The target is a DUF2750 domain-containing protein from Flavobacteriaceae. Its binding site spans strand, helix and loop, mixing hydrophobic side chains with lysines.

Target sequence: MHEKKYQNIIELNNAERYDYLIRKVADFETIYLIYEKFWQMSTSDINGIECILVFPEKNFAQEHIKLEKSKSVKKKDLYKFINWLEKDKSNKLNLAVFPNQNNEARIVNSSELKNDLLNECEQYE

Starting nanobody (VHH) sequence: QVQLVETGGGLVQPGGSLRLSCTASGYSISDDFMNWVRQAPGKGLEWLSGIDGDFGFMYYVDSVKGRFTISRDNAKNTLYLQMNSLQPDDTAVYFCARAKGITDSPEYFDYWGQGTQVTVSS

Residues are numbered sequentially along each chain, not by an antibody scheme. All structures and outcomes are computed rather than measured, with effects on binding judged from predicted complexes.

The starting binder engages mainly through CDR2. Its Phe55 lies against target Leu33, Met41, Lys76, Lys80, Phe81 and Trp84, and its Phe57 against target Ile52, Trp84 and Leu93. Each variant is made from and compared with the baseline, the best design so far.

## Variant 1: D54E

What does D54E, a longer acidic side chain in CDR2, do?

Result: The modelled interaction gets stronger, and this variant becomes the baseline. Glu54 keeps the backbone hydrogen bond that Asp54 makes with target Lys76 and adds a salt bridge to it. The extra methylene probably brings the carboxylate within reach.

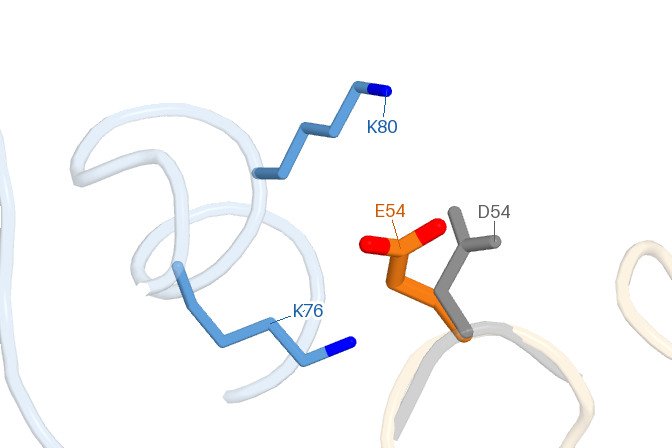
D54E beside target Lys76 and Lys80, with the old side chain gray, the new one orange and target residues blue. These views use one predicted model apiece and draw its polar contacts as dashes; the text goes by what most predictions agree on, which may be fewer bonds.

## Variant 2: E54I, F55I, I102F

How does the binder fare with E54I and F55I in CDR2 plus I102F in CDR3?

Result: The combination is predicted to impair binding severely and is dropped. It removes the acid that pairs with target Lys76 and the ring lying against target Phe81 and Trp84, and enlarges the side chain touching target Lys87. The binder cannot be placed reliably, so its new contacts are unknown, and no single edit can be blamed.

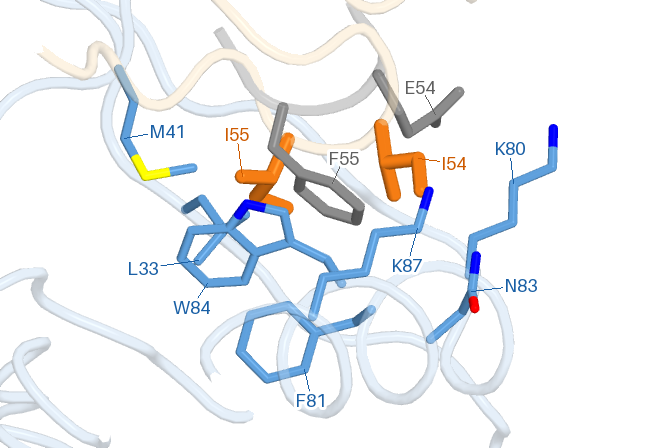
F55I and E54I with target residues including Leu33, Met41, Phe81 and Trp84.

## Variant 3: F33T

What if F33T replaces a CDR1 ring with a small polar side chain?

Result: Predicted binding improves, and the edit is kept. Neither residue has a steady contact with the target, but the interface changes elsewhere. Binder Tyr59 now meets target Lys92, and binder Ile102 forms backbone-to-backbone hydrogen bonds with target Lys87 and Lys89, while binder Glu54 loses its bonds to Lys76. Removing the ring may let neighbouring loops settle differently.

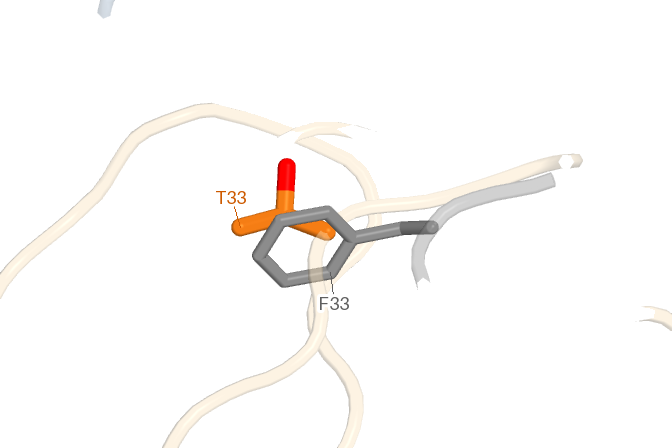
F33T, with no target residue close enough to be drawn.

## Variant 4: K100E

Does reversing a CDR3 charge with K100E matter?

Result: The modelled interaction is about the same, so the baseline stands. Lys100 only grazes target Lys87, whereas Glu100 makes a backbone hydrogen bond with target Lys89. An acid might seem suited to these lysines, but no salt bridge appears.

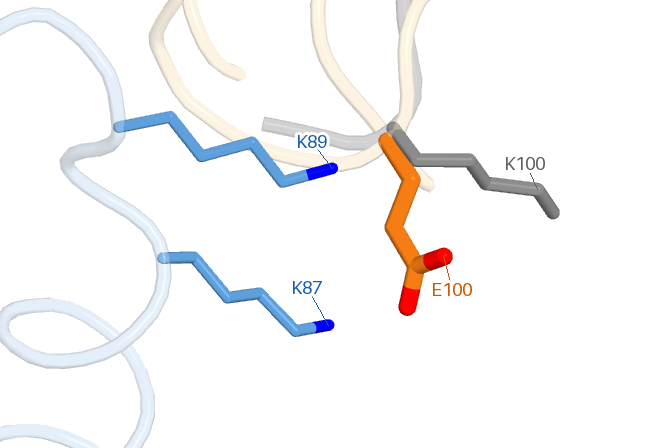
K100E near target Lys87 and Lys89.

## Variant 5: Y59G

What happens when Y59G removes a CDR2 side chain?

Result: The modelled interaction gets weaker, and Tyr59 stays. Tyrosine rests against target Lys92, while glycine has no lasting contact. An aromatic ring can cover the hydrocarbon stretch of a lysine, and losing that cover is a plausible cause.

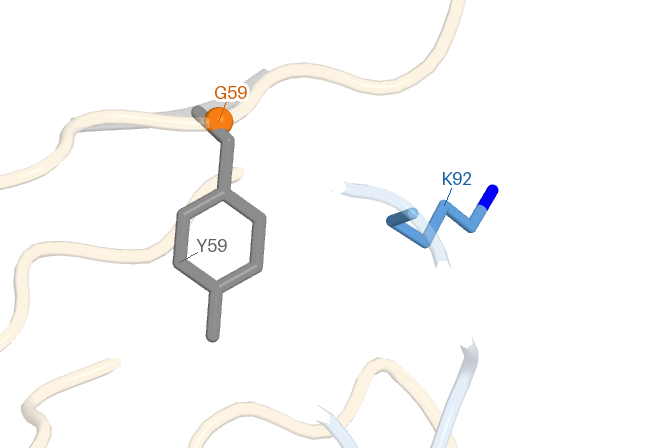
Y59G beside target Lys92.

## Variant 6: D52Y

What follows from D52Y, which trades a small CDR2 acid for an aromatic residue?

Result: Predicted binding falls sharply, and the baseline keeps Asp52. The aspartate both touches and hydrogen-bonds to target Trp84. Tyrosine may be too bulky for that space, though the variant's structure is too uncertain to confirm it.

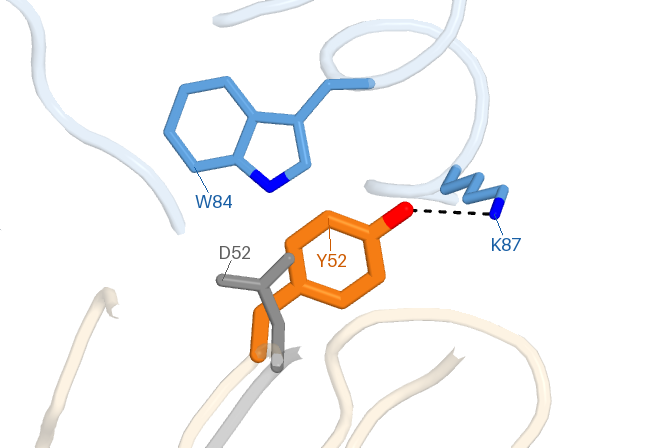
D52Y with target Trp84 and Lys87.

## Variant 7: F55M

How does F55M, a flexible hydrophobic replacement in CDR2, compare?

Result: It is predicted to impair binding and is set aside. Met55 retains the backbone hydrogen bond with target Tyr35 and most of the packing, but misses target Leu33. Binder Asp52 also loses its hydrogen bond to target Trp84, and binder Phe57 and Tyr59 lose contact with target Thr43 and Lys92, respectively. Bonds gained from binder Glu54 to target Lys76 and binder Arg72 to target Gln40 do not compensate. The flat ring probably fits better and steadies its neighbours.

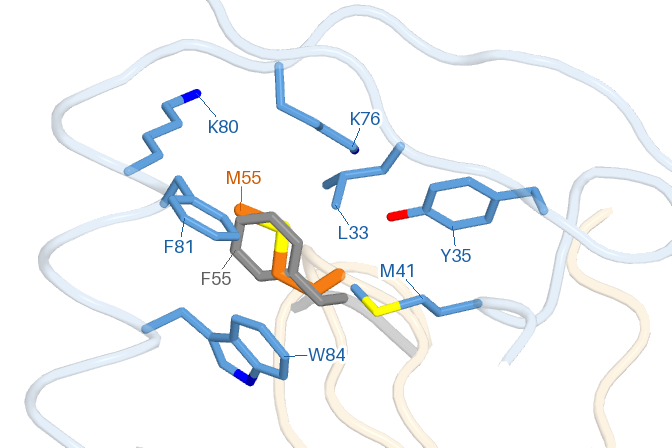
F55M among target Leu33, Tyr35, Met41, Lys76, Lys80, Phe81 and Trp84.

## Variant 8: D104Y

What is the effect of D104Y, an acid-to-aromatic edit in CDR3?

Result: Predicted binding hardly changes, and Asp104 is retained. Tyr104 gives up the aspartate's hydrogen bonds with target Ser90 and its packing and salt bridge with target Lys92, forming nothing steady itself. Binder Tyr59 and Ile102 lose contacts too, while binder Glu54 and Arg72 gain bonds to target Lys76 and Gln40. These gains may offset the losses, but the contacts do not clearly explain the tie.

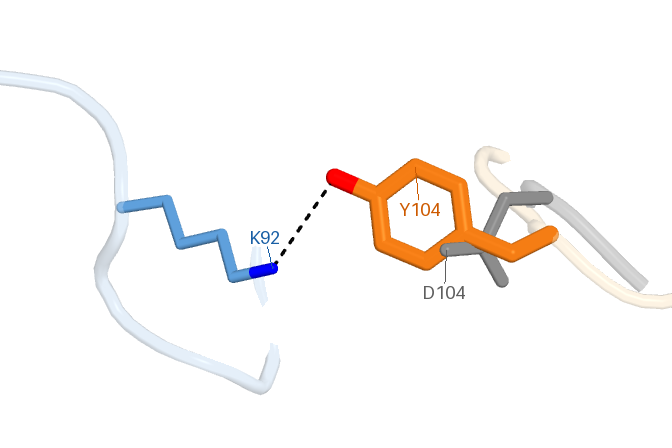
D104Y near target Lys92, with the old binder laid onto the new pose.

## Variant 9: M58S

What does M58S do by making a CDR2 residue smaller and polar?

Result: The edit is predicted to improve binding and joins the baseline. Met58 lies against target Gln40, which Ser58 only brushes. Reduced contact does not explain the gain, although serine may be easier to accommodate beside a polar glutamine.

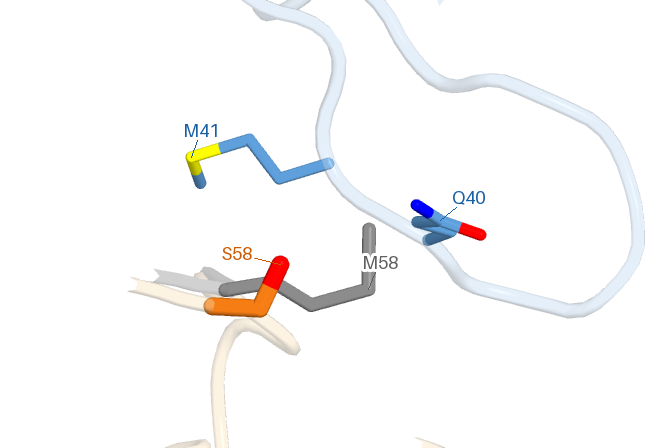
M58S beside target Gln40 and Met41.

## Variant 10: F57M

How does the design respond to F57M, which swaps a CDR2 ring for a flexible chain?

Result: The modelled interaction gets much weaker, so Phe57 remains. Its ring contacts target Met41, Thr43, Ile52, Trp84 and Leu93, a largely hydrophobic patch. No dependable arrangement emerges with methionine, suggesting that the ring's breadth and rigidity matter as well as its hydrophobicity.

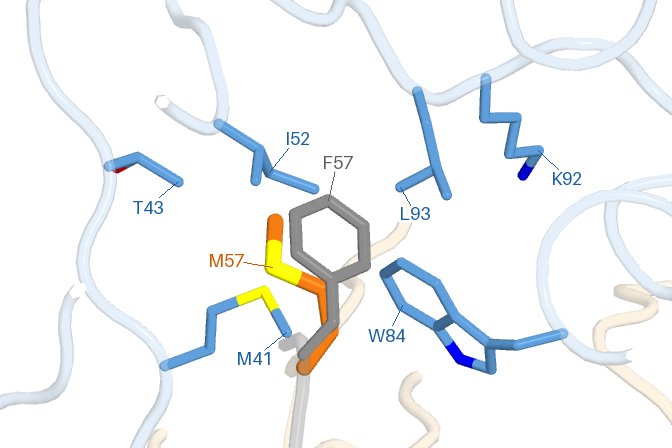
F57M among target Met41, Thr43, Ile52, Trp84, Lys92 and Leu93.

## Variant 11: Y59W

What if Y59W puts a larger ring into CDR2?

Result: Binding is predicted to weaken, and the edit is dropped. Trp59 lies against target Lys92 as tyrosine does, but the salt bridge between binder framework Lys65 and target Glu50 disappears. The added bulk may shift this edge of the interface.

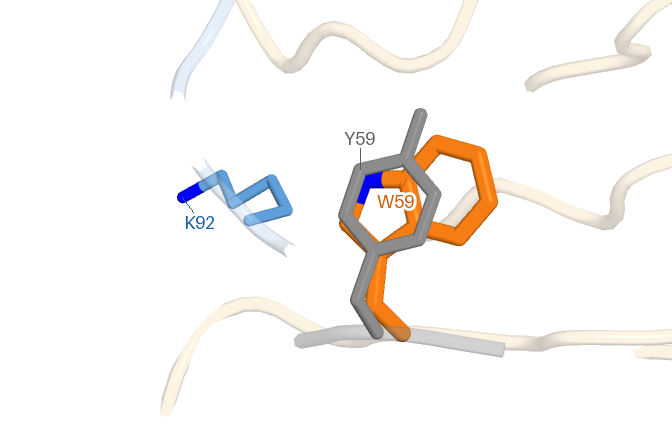
Y59W beside target Lys92.

## Variant 12: G101W

What comes of adding a large CDR3 side chain through G101W?

Result: The modelled interaction holds level, and the baseline keeps Gly101. Glycine makes only glancing contact with target Lys87 and Lys89. Tryptophan leans on both, and binder Ile102 gains packing against Lys87. Contact with these flexible lysines may be worth too little to register.

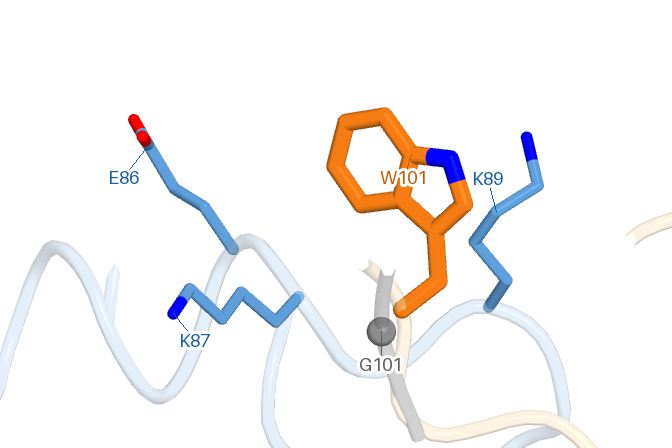
G101W near target Glu86, Lys87 and Lys89.

## Variant 13: Y59D

How does a negative charge in CDR2, introduced by Y59D, fare?

Result: A large loss of binding is predicted, leaving the baseline unchanged. The ring that meets target Lys92 is gone, and the complex is too uncertain to show whether aspartate pairs with that lysine. Together with glycine and tryptophan, this suggests a preference for an uncharged ring of tyrosine's size.

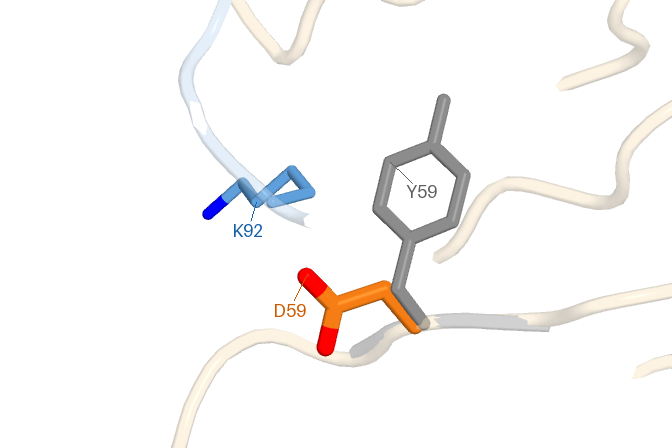
Y59D near target Lys92, with the variant laid onto the earlier design's pose.

## Variant 14: S30D, D31N, G56F

What do S30D and D31N in CDR1 do together with G56F in CDR2?

Result: The modelled interaction gets stronger, and all three edits are carried forward. Position 30 has no steady target contact before or after, Asn31 newly skims target Lys87, and Phe56 keeps glycine's backbone-to-backbone hydrogen bond with target Met41. Elsewhere, binder Glu54 gains a salt bridge with target Lys87, and binder framework Ile70 a backbone hydrogen bond with target Gln40. The benefit may be indirect and cannot be assigned to one edit.

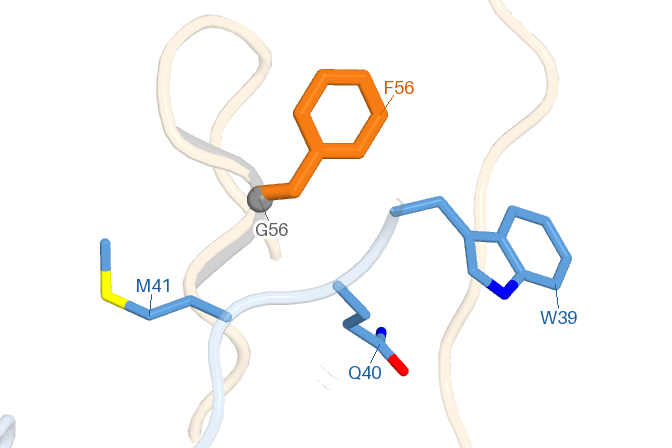
G56F beside target Trp39, Gln40 and Met41.

## Variant 15: F55W, F56V, I102D

What happens when F55W and F56V in CDR2 accompany I102D in CDR3?

Result: These edits are predicted to impair binding greatly, and none is kept. In the baseline, Phe55 sits among hydrophobic target residues, Phe56 bonds to the target Met41 backbone, and Ile102 contacts target Trp84, Lys92 and Leu93 while pairing with the backbone of Lys87, Lys89 and Ser90. The variant yields no trustworthy placement. Crowding at 55 or a buried charge at 102 could contribute, but the effects cannot be separated.

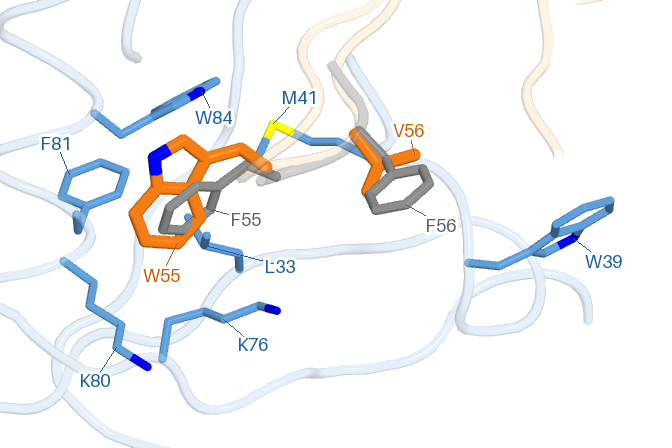
F55W and F56V laid onto the earlier design's pose, with target residues including Leu33, Trp39, Met41, Phe81 and Trp84.

## What the target wants

Variant 14 is the best design overall, carrying S30D, D31N, F33T, D54E, G56F and M58S. Its predicted binding is far better than the starting design's, with moderate confidence in the modelled interface.

Final sequence: QVQLVETGGGLVQPGGSLRLSCTASGYSIDNDTMNWVRQAPGKGLEWLSGIDGEFFFSYYVDSVKGRFTISRDNAKNTLYLQMNSLQPDDTAVYFCARAKGITDSPEYFDYWGQGTQVTVSS

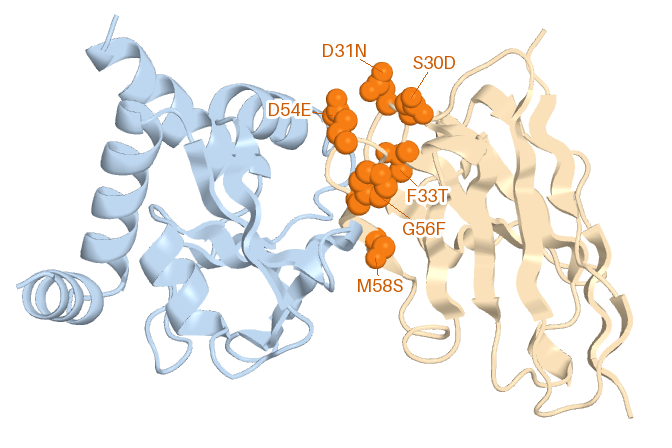
The whole final complex, with the target pale blue, the binder pale orange and side chains that differ from the start as orange spheres.

The predictions favor a binder centred on CDR2: phenylalanines at 55 and 57 against the hydrophobic surface around target Met41 and Trp84, a small hydrogen-bonding aspartate at 52, and tyrosine at 59 against target Lys92. Glutamate at 54 can reach a target lysine, and small polar residues are preferred at 33 and 58. Binder positions 56 and 102 supply backbone hydrogen bonds, with Ile102 adding hydrophobic contact, though neither is tested alone.

The predictions argue against methionine at 55 or 57, a bulky ring at 52, and glycine, tryptophan or aspartate at 59. Charge reversal at 100 and aromatic residues at 101 or 104 bring no computed gain, so extra contacts or opposite charges alone are a poor guide to this site.